The binder covered a surface of a bacterial NIPSNAP domain-containing protein formed mainly by a helix and the loops beside it. Prolines and other nonpolar side chains made up much of this surface, alongside a histidine and several charged residues.

Target sequence: MTEPVRISGADVAPEQQAVRYELAILSFQLLDGPKAAEGVLPWVEGHGELLGCWQTENGPLGRLVVLRGFENQQALDEERMRARRSRKPFGGDYLTDLSLRSFAPFPFVPPVRPGKYGSVYEIRDYHLRPGGLTATIGGWREALPARHVLDPLTVVMYALDGPDRIIQIWPFASLDERLAIRRDLYAKGMWPPPGAPEEILDADSIIALPTEFSPLA

Starting 90-residue minibinder: MSLPRQLRKSLKKYKKASAKAYAEFMAFLKEKEKEYKEAGDKENLELVREIKMDMATAFLALMLAIMYLLNDLKQAIEAEKAAGGGDDED

This is the structural model for those sequences.
């Protein structure tokens, strides 16, 4: 017999913070990596806060992932219009594709601060069932604090447009350390977040290395 | 040992102790959640879940604050090394 149960925190409403993120994925032919790297700083200077820039090492190659922070939705919207009006976003002429996606952080994750947290990053991208976001955020609220002790997170954030999607960014000292930490987390029953895996339709993971100018390194 | 080095050492000890206490309390709450769920005790189940989530949120904020402070202290220690040839860290 089940009666309605008012479970505080079982599902978590997504919006509780003003900060917004743009995740840009620059795609280019492999020989154009230096051109892509040179295109980032002039484009982002004075526009939002550059938080990270990573070149893919494993996963789809020929890509830079650029993370910027904005004070609020209006600032992000204004930046998106700047990009839409430009003939050469990020210096443009080397790009084979440009993906600009808008995100908000999970409500309990504070704004990202630059720093040196690892030399190897994993960026995970999960496509969720329609309506799966609140349960996902709830499971993460429960599980993340304990994991963060052993395996600190840079950010987890949800897409503001398109299908429901989350992006997680994790720093590591090395891939060997990543393997060891993740094995330990699962052995201890600390991961995955309860209820979150059931919402995942597909998942991608890339390994990426911070560029020399990346604030998150 | 400089103040930034002393602070870093002390904060790491605080982090470790705090994580242990949090894990013990969360283990207690997890057992109570299972108990009340199996018993059909909806009021206590709701209370346990609410406390569990509130504590998880607060602990994450604490761990992030500690992470940022440790990073700032690491940078301060690196600055001491560059300015004065800080040779006393081992």
């Amino acid at each position: 017999m089940t009666e309605p149960v008012r479970i505080s925190g079982a599902d978590v409403a997504p919006e509780q913070q003003a900060v917004r993120y743009e995740l840009a994925i620059l795609s280019f032919q492999l020989l154009d990596g230096p051109k892509a790297a040179e295109g980032v700083l002039p484009w982002v200077e004075g526009h939002g806060e550059l938080l990270g820039c990573w070149q893919t090492e494993n996963g789809p190659l020929g890509r830079l992932v650029v993370l910027r922070g904005f004070e609020n939705q209006q600032a992000l919207d204004e930046e998106r219009m700047r990009a839409r009006r430009s003939r050469k976003p990020f210096g443009g002429d080397y790009l084979t594709d440009l993906s600009l996606r808008s995100f908000a952080p999970f409500p309990f994750v504070p704004p990202v601060r630059p720093g040196k947290y690892g030399s190897v990053y994993e960026i995970r991208d999960y496509h969720l069932r329609p309506g799966g976001l609140t349960a996902t955020i709830g499971g993460w609220r429960e599980a993340l604090p304990a994991r963060h002790v052993l395996d600190p997170l840079t950010v987890v954030m949800y897409a503001l447009d398109g299908p429901d999607r989350i992006i997680q960014i994790w720093p590591f000292a090395s891939l060997d350390e990543r393997l060891a930490i993740r094995r330990d987390l699962y052995a201890k029953g600390m991961w995955p977040p309860p209820g979150a895996p059931e919402e995942i339709l597909d998942a991608d993971s890339i390994i990426a290395l911070p560029t020399e100018f990346s604030p998150l390194a | 040992m400089s103040l930034p080095r002393q602070l870093r050492k002390s904060l790491k000890k605080y982090k470790k102790a705090s994580a242990k206490a949090y894990a013990e309390f969360m283990a207690f709450l997890k057992e109570k959640e299972k108990e009340y769920k199996e018993a059909g005790d909806k009021e206590n189940l709701e209370l346990v879940r609410e406390i569990k989530m509130d504590m998880a949120t607060a602990f994450l904020a604490l761990m992030l604050a500690i992470m940022y402070l440790l990073n700032d202290l690491k940078q301060a220690i690196e600055a001491e090394k560059a300015a004065g040839g800080g040779d006393d860290e081992d």

All structures and outcomes below were computed by prediction, and none was measured in an assay. Each trial was made from, and compared with, the best design so far, termed the incumbent.

## Trial 1: L64F + Y68K

L64F + Y68K, in binder helix 2, was predicted to strengthen binding greatly and was carried forward. The starting design could not be placed reliably on the target. In the variant, F64 lay against target P110 and H148, and K68 rested on target R113 despite their like charges. An aromatic ring plausibly suited the proline and histidine rings, but the trial did not separate the two substitutions.

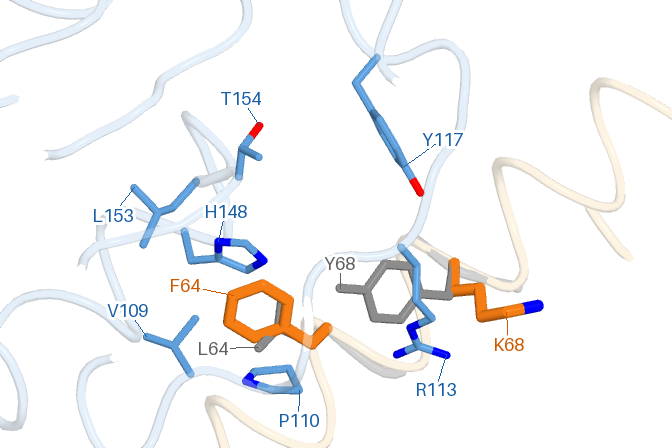
L64F + Y68K near target P110, R113 and H148, with old side chains gray, new ones orange and target residues blue. Dashes in these pictures mark polar contacts in a single prediction; the text goes by what most predictions agree on, which may be fewer bonds.

## Trial 2: K30D + F64K

Predicted binding was sharply reduced by K30D + F64K. In the incumbent, K30 of helix 1 only grazed target E142, whereas F64 met target P110 and H148. The variant had no dependable binding mode. Replacing the ring with a charge was the likelier cause, although K30D may have contributed.

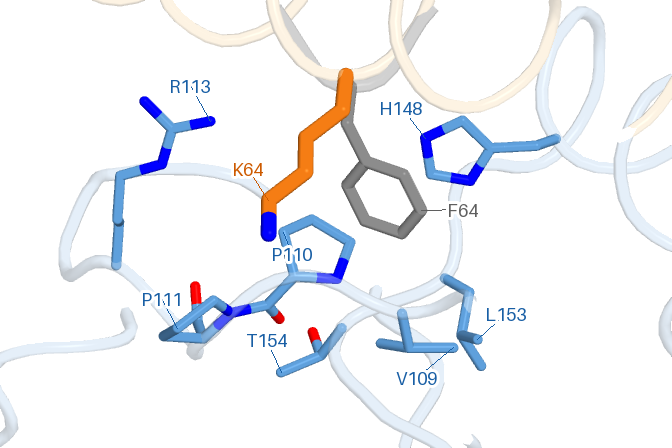
F64K, overlaid on the earlier design's pose, near target P110, R113 and H148.

## Trial 3: M63L

M63L, in helix 2, left predicted binding essentially unchanged and was not kept. Methionine touched target V149, while leucine also reached P145 and H148. The broader contact brought no evident benefit in this background.

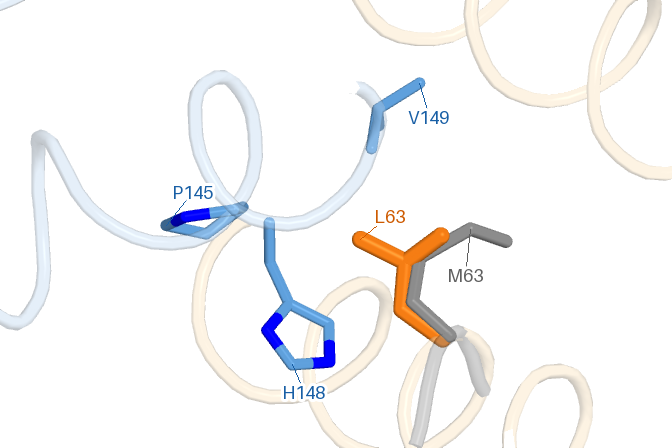
M63L beside target P145, H148 and V149.

## Trial 4: K52P + L60W

K52P + L60W, both in helix 2, was predicted to impair binding severely. K52 had formed a salt bridge with target E142, and L60 had nestled among target F108, L144, P145 and H148. The variant's placement was uncertain. Proline removed the charge and may have distorted the helix, while tryptophan may have been too bulky.

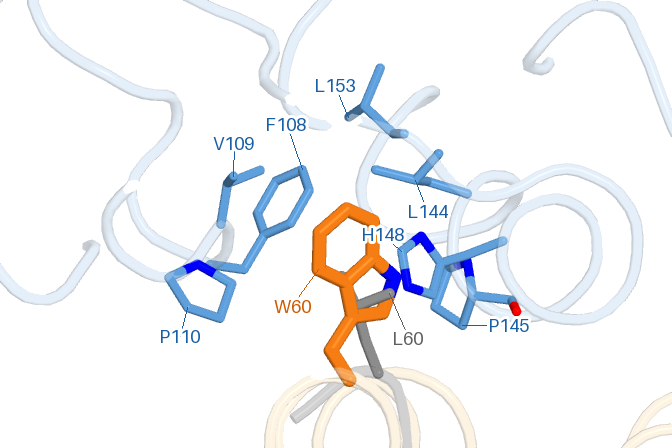
L60W among target F108, L144, P145 and H148.

## Trial 5: T57D

T57D, in helix 2, was predicted to improve binding substantially and joined the incumbent. Threonine had hydrogen-bonded to target R141. Aspartate formed a salt bridge with that arginine and also touched target P14. The gain probably came from giving a positive side chain a negative partner in place of a neutral hydroxyl.

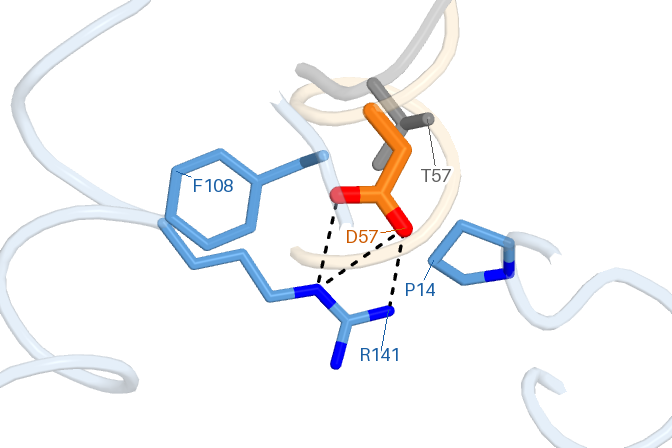
T57D with target P14, F108 and R141.

## Trial 6: M63L

Repeated with D57 present, M63L was predicted to strengthen binding and was retained. Leucine again extended the contact from target V149 to P145 and H148. Elsewhere, binder F64 gained target L153 and binder M67 gained target Y117, while binder F59 left target P145. The contrast with trial 3 suggested that the value of a substitution depended on the surrounding interface.

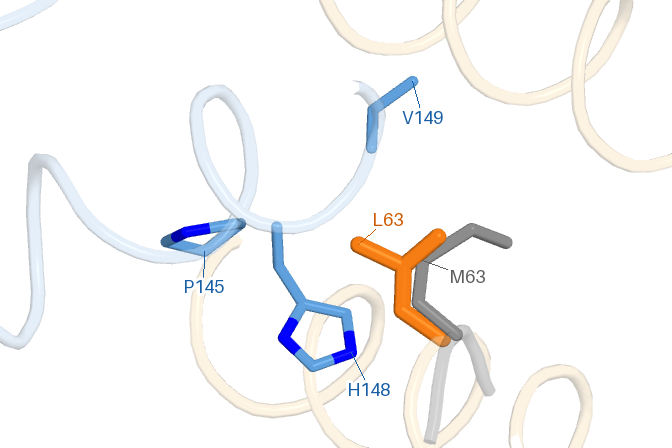
M63L alongside target P145, H148 and V149.

## Trial 7: L60G

L60G was predicted to weaken binding drastically. Leucine had filled the space between target F108, L144, P145 and H148, and without it no reliable complex emerged. Glycine presumably left this largely nonpolar site empty, and its flexibility may also have loosened helix 2.

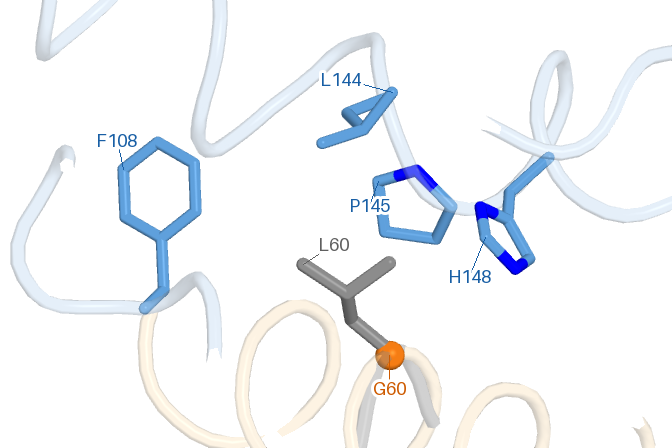
L60G, overlaid on the earlier design's pose, with target F108, L144, P145 and H148.

## Trial 8: D57V + L60K

With D57V + L60K, predicted binding was greatly reduced, and the binder could no longer be positioned with confidence. Valine could not reproduce the salt bridge to target R141, and lysine brought a charge to the position that had faced target F108 and L144. Either change might have sufficed.

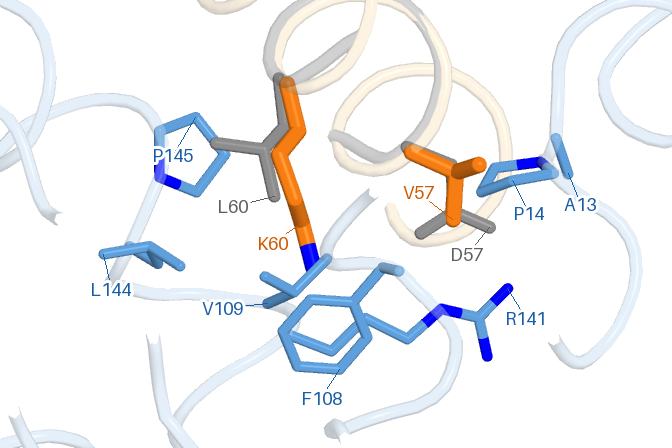
D57V + L60K, overlaid on the earlier design's pose, near target F108, R141 and L144.

## Trial 9: F64T

F64T was predicted to impair binding heavily. Phenylalanine had spanned target P110, H148 and L153, but threonine reached only P110. Binder M67 shifted from target Y117 to H148 and V149, and binder N71 lost its hydrogen bond to the backbone of target K116. The short, polar side chain seemed unable to bridge the target's loop and helix.

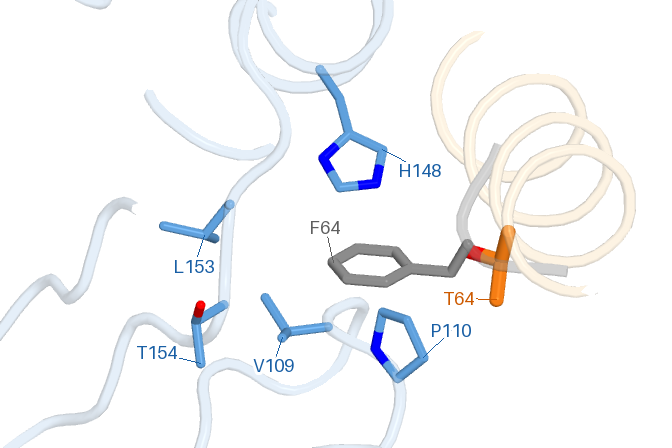
F64T near target P110, H148 and L153.

## Trial 10: M67I

Predicted binding was about the same after M67I, in helix 2, so methionine stayed. Isoleucine kept the contact with target P152 and exchanged Y117 for H148, while binder F64 lost target L153. The Y117 and L153 contacts thus appeared dispensable or replaceable.

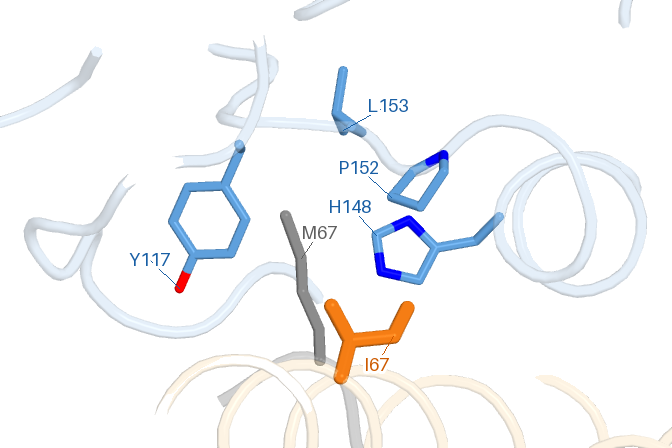
M67I with target Y117, H148, P152 and L153.

## Trial 11: F64W

F64W was predicted to weaken binding. Tryptophan retained target P110 and H148 but touched V109 instead of L153. Binder M67 parted from target Y117, and binder N71 again lost its hydrogen bond to target K116. The larger ring may have preserved much of phenylalanine's role while disturbing contacts farther along the helix.

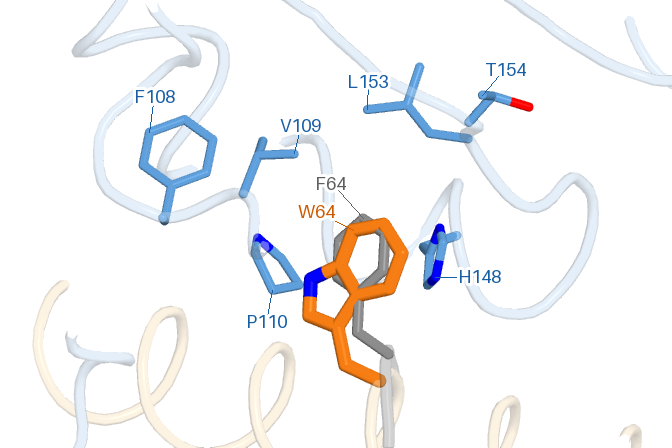
F64W beside target V109, P110, H148 and L153.

## Trial 12: L60F

Predicted binding was strongly reduced by L60F. Phenylalanine kept all of leucine's partners and added target V109 and P110, while binder F64 and M67 lost target L153 and Y117, respectively. Those losses had been tolerated in trial 10, so the contacts alone did not explain the outcome. The ring may have fitted the site poorly.

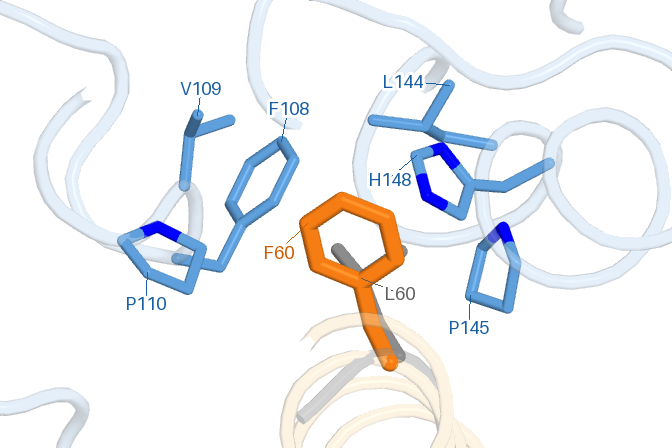
L60F among target F108, V109, P110, L144, P145 and H148.

## Trial 13: A58G

A58G, in helix 2, left predicted binding much as it was and was not adopted. Neither residue made lasting contact with the target, which probably explained why glycine was tolerated here, unlike at binder position 60.

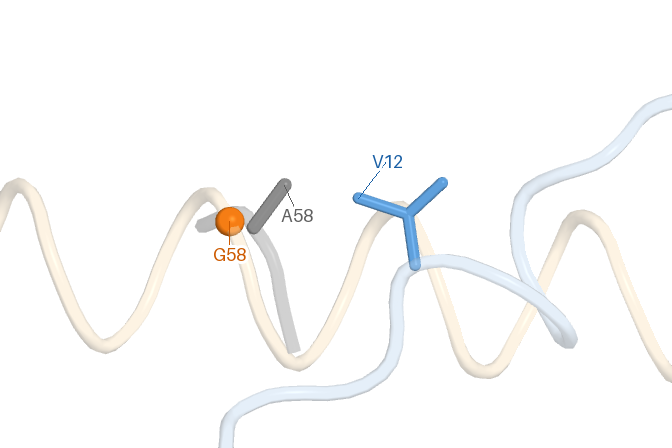
A58G with target V12.

## Trial 14: K15N

K15N, in helix 1, was predicted to impair binding. Lysine had lain against target V149 and hydrogen-bonded to its backbone, whereas asparagine made no persistent contact. Binder M53 also lost target E142. Although asparagine can donate hydrogen bonds, it was probably too short to reach.

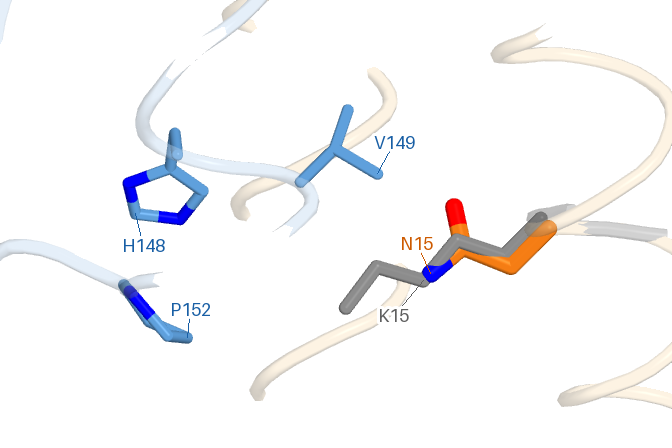
K15N near target H148, V149 and P152.

## Trial 15: L63M + F64M

L63M + F64M was predicted to weaken binding greatly. Binder position 63 lost target P145, position 64 lost target L153, and binder M53 left target E142. New contacts, of binder F59 with target P145 and binder L60 with target V109, did not compensate. Flexible methionines may have fitted less snugly, but the cost of reversing trial 6 could not be separated from that of removing the ring.

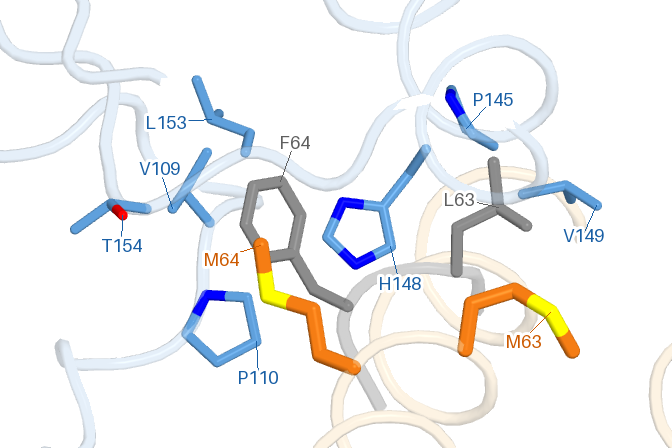
L63M + F64M with target P110, P145, H148, V149 and L153.

## Final design

The best design was the incumbent from trial 6, carrying T57D + M63L + L64F + Y68K. Its predicted binding was greatly improved over the start, and its interface was modelled with confidence.

Final sequence: MSLPRQLRKSLKKYKKASAKAYAEFMAFLKEKEKEYKEAGDKENLELVREIKMDMADAFLALLFAIMKLLNDLKQAIEAEKAAGGGDDED

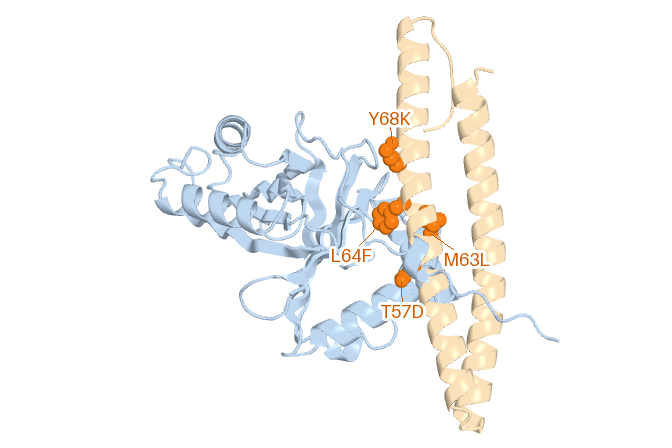
The whole final complex, with the target pale blue, the binder pale orange and side chains that differ from the start as orange spheres.

## What the predictions favored

The predictions favored a closely fitted nonpolar face on binder helix 2, gathered around target H148. Leucine suited position 60, against target F108, L144 and P145, and phenylalanine suited position 64, against target P110. Leucine at 63 helped once D57 was present, while position 67 accepted methionine or isoleucine.

Around this core, they favored aspartate at binder position 57 to pair with target R141, and a long hydrogen-bond donor, lysine, at 15 to reach the backbone of target V149. Binder K52 paired with target E142, K68 lay on target R113 and N71 bonded to the backbone of target K116, but none was varied alone.

The clearest changes to avoid were shrinking or enlarging the side chains at binder positions 60 and 64, even when extra bulk added contacts, and shortening the one at 15. Lysine at 60 or 64 and proline within helix 2 also appeared unfavorable, although they were tried only in paired substitutions.